Target, an HTH-like domain-containing protein from Sphingomonadales: MQISQLAKILSERVANAGKGERVTQIHLFGIEFADEIGSAANQVVEASDIDNSYATEVRKGMRLAQFVQRR

Starting minibinder, 82 residues: GEEWYLKDPNGNELKGLILSVDDGKISATYTDDGTSDKVKEAVAAFNAAMSSSSDDDDDDEEDSKFDKALDKLISAAKALNQ

Co-folded model of the target and the binder:
């Protein structure tokens, strides 16, 4: 997937998040798209509607993806 | 259902700890209330690191703190499976 497609998904999930659940949606995005994001987390967040400071939250999800499996 | 089991680098399930979405947040829980203090500490540290917002910024410091908390959680999970 391209960075612009990933950024659109991230933006839409955060926009649709319930109150107080935006960071969780960022974590879930990182878990789901870790392979597609690769080393480009900063670029994906820069292309999205969310604040650049949330790149670390995307990376938290991406690190979790290495150690978790959905039931 | 939003639950995950933990796995080692080879993809083997590490039983005794799960991640779930609880009260709108991803958190870890241990399945045995009688588990060791070491496991309880690792779960608490991980959950604290997941709840920490990085409004303020040293991205390298925030990343390092999360990596340490996650490494501690995985180490605790491995110990439960040995």
């Amino acid at each position: 997937m391209q960075i612009s497609q990933l950024a659109k998904i991230l933006s839409e999930r955060v926009a649709n998040a319930g109150k107080g659940e935006r960071v969780t949606q960022i974590h879930l995005f990182g878990i789901e798209f870790a392979d597609e994001i690769g080393s480009a987390a900063n670029q994906v967040v820069e292309a999205s509607d969310i604040d650049n400071s949330y790149a670390t939250e995307v990376r938290k999800g991406m690190r979790l993806a290495q150690f978790v499996q959905r039931r | 259902g939003e639950e995950w089991y933990l796995k080692d680098p080879n993809g083997n399930e590490l039983k005794g700890l799960i991640l779930s979405v609880d009260d709108g947040k991803i958190s870890a829980t241990y399945t045995d209330d009688g588990t060791s203090d070491k496991v309880k500490e690792a779960v608490a540290a991980f959950n604290a690191a997941m709840s920490s917002s990085s409004d303020d910024d040293d991205d390298d410091e925030e990343d390092s703190k999360f990596d340490k908390a996650l490494d501690k959680l995985i180490s605790a999970a491995k110990a439960l499976n040995q």

The site comprised a helical face, bearing hydrophobic L28, I31, L64 and F67 and basic R59, K60 and R63, and an exposed edge running from F67 to R71. The binder's first strand paired with this edge, while its helices lay against the face. Residues named this way belong to the target unless marked as the binder's; replacements are always in the binder. All structures and binding effects described here were computed, not measured.

The first variant changed E to S at position 2, E to N at 3, K to R at 7 and S to D at 53. The glutamates had supplied a salt bridge to R70 and a backbone hydrogen bond to R71, respectively; the lysine lay against F67 and V68, and position 53 was free. The predicted effect on binding was detrimental. Arginine added hydrogen bonds to the A65 and V68 backbone, but both glutamate interactions vanished, probably loosening the strand's beginning.

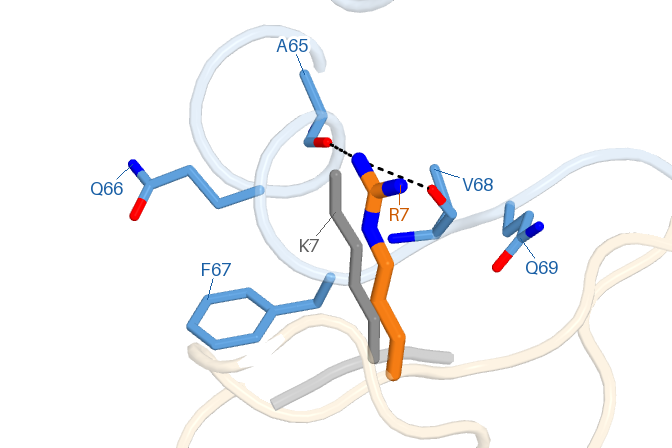
K to R at position 7 near target A65 to Q69, with the old side chain gray, the new orange and target residues blue. Dashes in these pictures mark polar contacts in a single prediction; the description keeps to bonds found in a majority of the models.

Next came K to Q at position 7 and L to Y at 70, where leucine had contacted R63 and F67. With these installed, the model gave a far inferior binder. Glutamine lost V68, and although tyrosine hydrogen-bonded to the R63 backbone, binder D59 lost its salt bridge to R59. The larger ring may have disturbed the helix's seating.

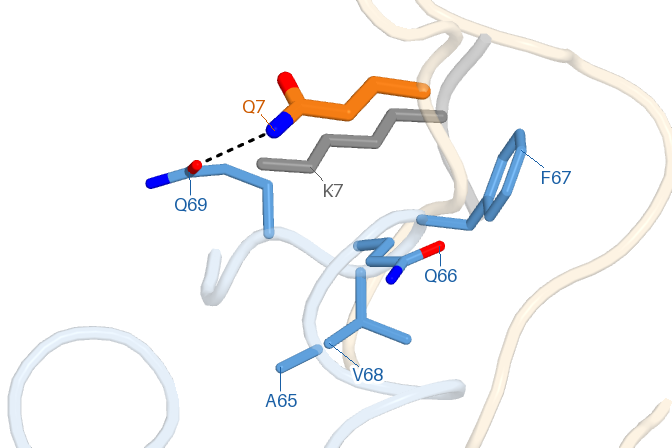
K to Q at position 7, with target A65 to Q69.

The third variant combined L to F at position 6, D to V at 63, F to S at 66 and D to R at 67. The leucine had been peripheral, but the aspartates paired with R59 and R63, and the phenylalanine covered K60 and L64. Predicted association deteriorated sharply. The new phenylalanine reached V68, yet both aspartate bridges disappeared, serine missed L64, and arginine faced R63, suggesting charge repulsion on top of lost hydrophobic burial.

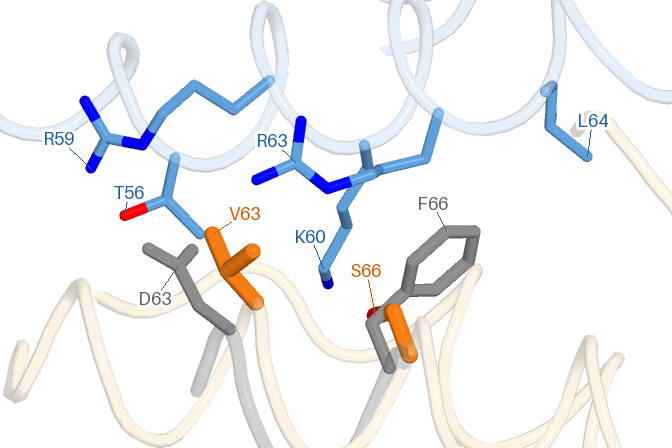
D to V at position 63 and F to S at 66, with target T56, R59, K60, R63 and L64.

Another variant introduced W to M at position 4, L to W at 19, S to Q at 52 and I to F at 74. Tryptophan had spanned L28, I31 and V68 to R70; the others met L64, K60 and F67, respectively. Binding was predicted to weaken greatly. Methionine retained only V68 and R70, and glutamine lost the K60 hydrogen bond. The new tryptophan's contacts with V68 and F67 apparently could not compensate.

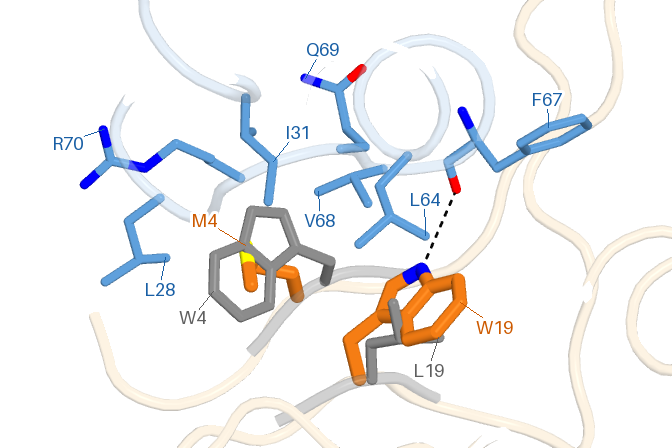
W to M at position 4 and L to W at 19, with target L28, I31, L64 and F67 to R70.

The binder was then modified by S to G at position 54, which had no steady partner, and F to K at 66, over K60 and L64. Its predicted affinity fell steeply. No reliable bound arrangement emerged, so contacts could not explain this, although lysine would plausibly suit neither hydrophobic L64 nor the surrounding positive charges.

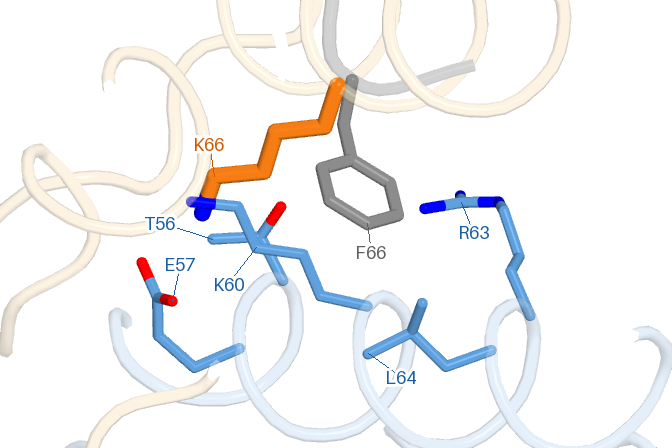
F to K at position 66, laid onto the earlier design's pose, with target T56, E57, K60, R63 and L64.

The sixth variant carried K to L at position 25, E to D at 62, F to V at 66 and I to M at 74. The original residues had, respectively, grazed T24, bridged to K60, covered K60 and L64, and met F67. The complex was expected to be much weaker. Methionine kept F67 and leucine's backbone bonded to T24, but aspartate lost the bridge and valine lost L64, both probably being too short.

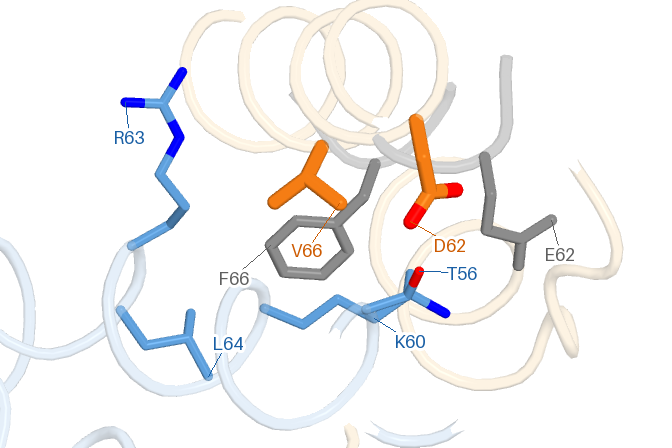
F to V at position 66 and E to D at 62, with target T56, K60, R63 and L64.

W to F at position 4, the residue spanning L28, I31 and the edge, accompanied M to L at 50, which had touched H27 and L64. The computed effect was neutral, and the incumbent stayed. Leucine kept only H27, but phenylalanine preserved all of tryptophan's partners. Since methionine had not, an aromatic ring seemed the useful feature at position 4.

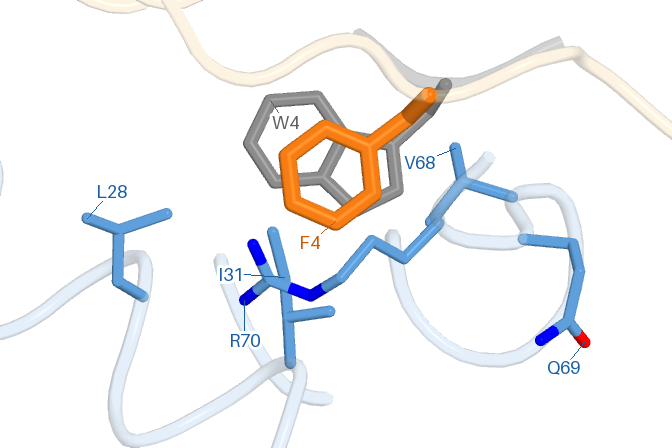
W to F at position 4, with target L28, I31 and V68 to R70.

The next variant changed L to M at position 6, at the interface margin, and S to E at 52, whose backbone bonded to K60. The resulting binder was predicted to be far inferior. Local contacts scarcely changed and offered no explanation. Farther away, binder E3, D59 and D63 lost polar links to R71, R59 and T56, respectively.

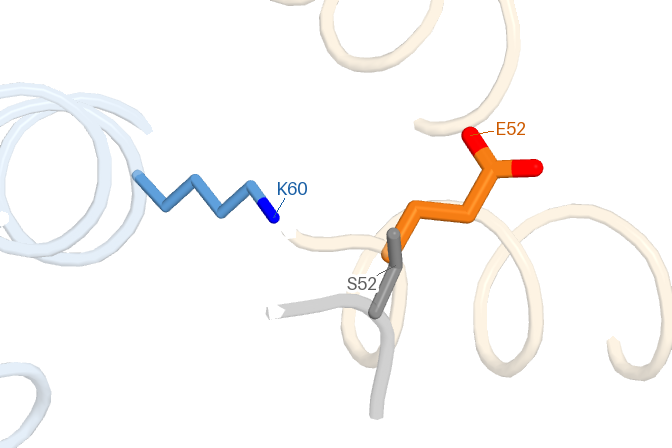
S to E at position 52, with target K60.

The ninth variant combined K to Y at position 7, D to E at 59, E to Y at 62 and L to T at 70. Lysine had contacted F67 and V68, the acids R59 and K60, and leucine R63 and F67. Modelled association deteriorated. Tyrosine at 7 moved its side-chain contact to Q69, tyrosine at 62 exchanged the K60 salt bridge for a hydrogen bond, and the other two kept their partners. Binder E3 also lost its backbone bond to R71, so poorer strand anchoring may have contributed.

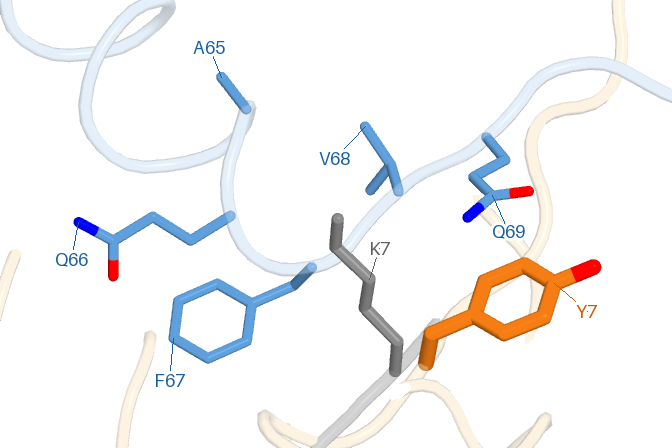
K to Y at position 7, with target A65 to Q69.

E to Q at position 3 and Y to R at 5 altered residues paired with R71 and Q69. They came with S to N at 52, bonded to K60, and L to D at 70, against R63 and F67. Binding was predicted to weaken greatly. The binder shifted, losing the R71 and K60 backbone bonds at positions 3 and 52. Arginine near R71 and aspartate against hydrophobic L64 were both plausible liabilities.

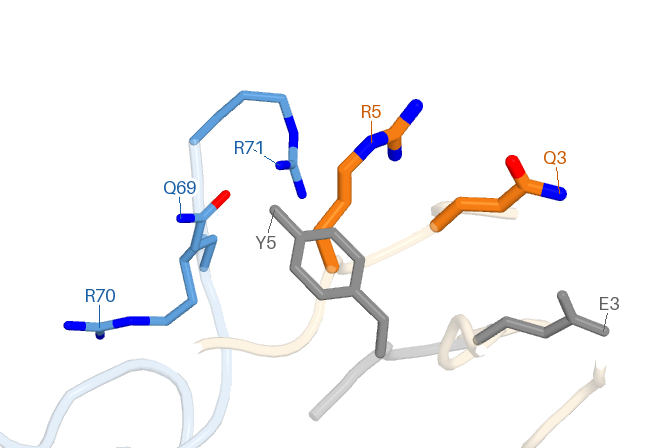
Y to R at position 5 and E to Q at 3, with target Q69 to R71.

The following variant changed E to L at position 2, the partner of R70, and I to P at 74, beside F67. Computed affinity fell substantially. Leucine hardly reached R70. Proline still touched F67 but may have distorted its helix, and the backbone bonds from binder A49 and S52 to K60 disappeared.

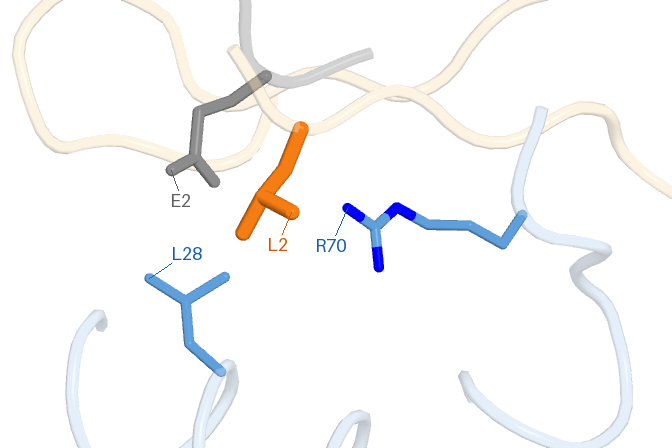
E to L at position 2, with target L28 and R70.

D to E at position 55, which lacked a steady partner, was paired with D to N at 67, which had formed a salt bridge with R63. These replacements were expected to strengthen the complex, and the variant became the incumbent. Asparagine hydrogen-bonded to R63, while position 55 remained free. The contacts did not explain the gain, but suggested that this bridge was dispensable.

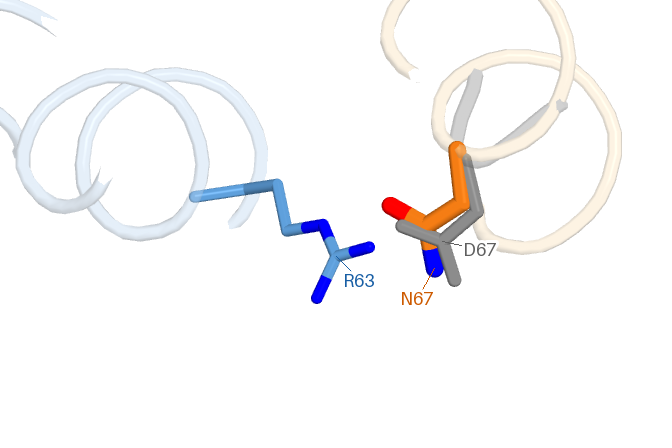
D to N at position 67, with target R63.

The new incumbent received E to P at position 3, backbone-bonded to R71, and K to R at 25, which skimmed T24. The predicted effect was detrimental. Arginine's backbone bonded to T24, but position 3 left the target and binder E2 lost R70. Proline lacks an amide hydrogen and fits strands poorly, which probably broke the pairing.

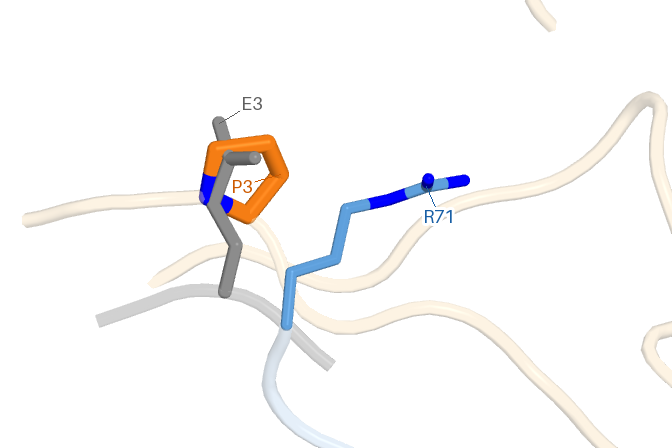
E to P at position 3, with target R71.

Next were E to Q at position 2, salt-bridged to R70, and Y to D at 5, which bonded to the Q69 backbone and lay against R71. The model indicated a superior binder, which became the incumbent. Glutamine kept contact with R70 without the charge. Aspartate preserved the backbone bond and added a salt bridge to R71, a possible source of the gain, while binder P9 reached F67.

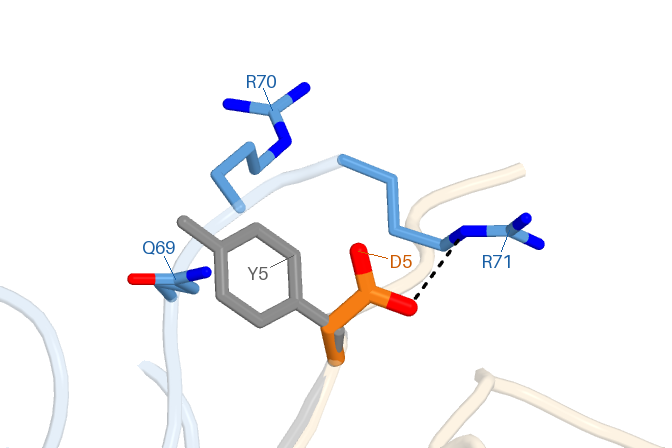
Y to D at position 5, with target Q69 to R71.

The fifteenth variant combined L to H at position 19, S to G at 52, N to I at 67 and L to F at 70. Both leucines had touched L64, the latter also R63 and F67; serine and asparagine were by now marginal to the interface. Predicted association deteriorated severely, leaving no dependable placement from which to read contacts. Added polarity and bulk around L64 were possible causes.

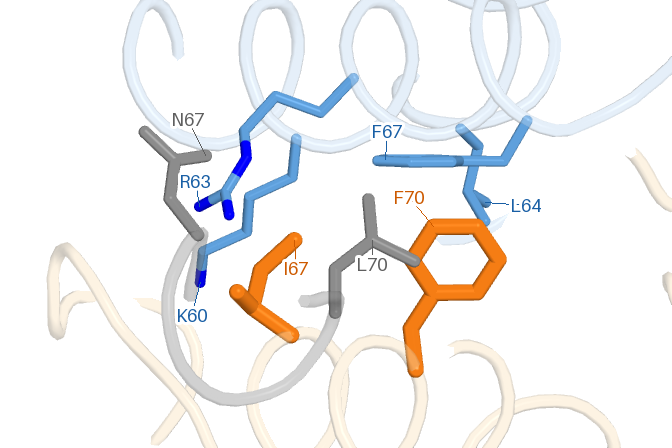
L to F at position 70 and N to I at 67, with target K60, R63, L64 and F67.

Another variant introduced E to Y at position 3, D to V at 5, E to L at 13 and S to P at 52. The first two acids had formed salt bridges with R71, whereas position 13 only brushed Q69, and position 52 E57 and K60. Binding was predicted to improve, making this the incumbent. The strand's backbone bonds survived, tyrosine and valine lay against R71, valine and leucine against Q69, and proline against V23 and E57. Together, these nonpolar contacts apparently outweighed the lost bridges.

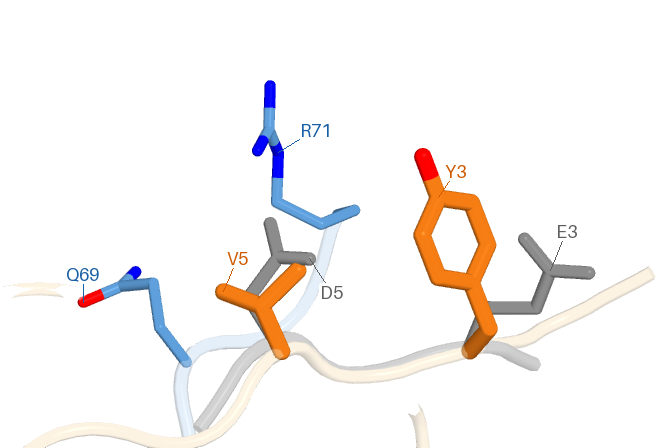
D to V at position 5 and E to Y at 3, with target Q69 and R71.

This design was modified by Q to Y at position 2, Y to W at 3, V to W at 5 and N to E at 67. The first three had contacted the edge from Q69 to R71, and asparagine had grazed R63. Modelled affinity fell. Tyrosine reached L28 and glutamate restored the R63 bridge, but position 5 lost side-chain contact with Q69. The large rings may have crowded the strand.

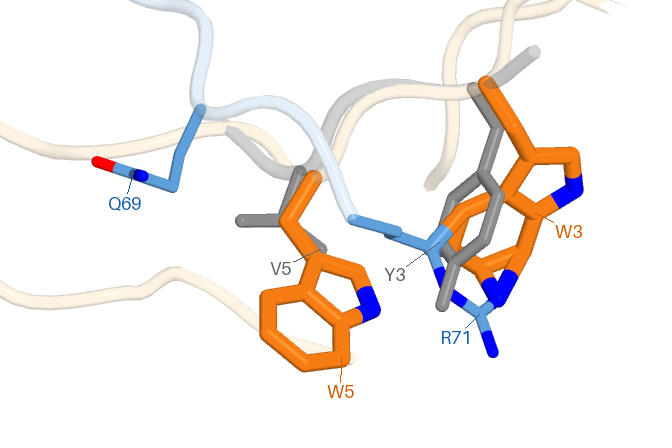
V to W at position 5 and Y to W at 3, with target Q69 and R71.

P to A at position 52, against V23 and E57, came with F to W at 66, over K60, R63 and L64. The complex was expected to remain about as strong, so the incumbent stayed. Tryptophan kept the same partners, consistent with a preference for an aromatic ring there. Alanine left the target and binder L19 and M50 lost L64, perhaps offset by new hydrogen bonds to V68 and K60.

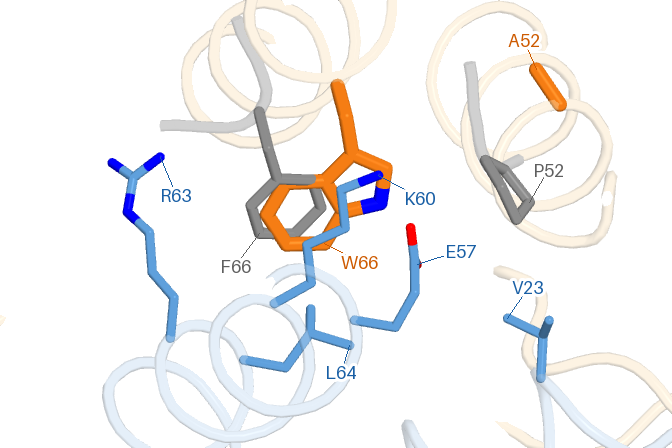
F to W at position 66 and P to A at 52, with target V23, E57, K60, R63 and L64.

The best design was therefore the sixteenth variant, predicted to bind far better than the start, with a confidently modelled interface. It carried Q at position 2, Y at 3, V at 5, L at 13, P at 52, E at 55 and N at 67.

Final binder: GQYWVLKDPNGNLLKGLILSVDDGKISATYTDDGTSDKVKEAVAAFNAAMSPSSEDDDDDEEDSKFNKALDKLISAAKALNQ

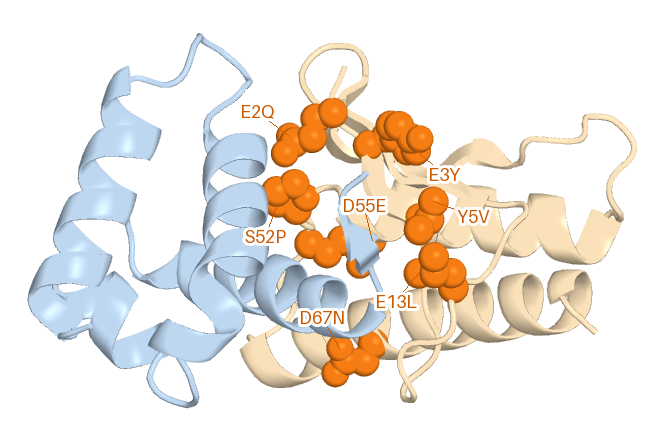
The whole final complex, target pale blue and binder pale orange, with side chains differing from the start as orange spheres.

For this target, the predictions favored a strand whose backbone paired at positions 3, 5 and 7 with R71, Q69 and F67. Tyrosine at 3, valine at 5 and leucine at 13 suited the exposed edge, with lysine retained at 7. Aromatic side chains were favored at 4, against L28 and I31, and at 66, over K60 and L64. Leucines at 19 and 70 and isoleucine at 74 completed the cover of L64 and F67. Acids at 59, 62 and 63 complemented R59 and K60, whereas neutral amides sufficed near R70 and R63. Because replacements came in groups, these individual preferences remained inferences. The predictions argued against proline in the pairing strand or at 74, small or charged residues at 66, aromatic or polar residues at 70, several bulky rings along the edge, and added positive charge facing the target's arginines.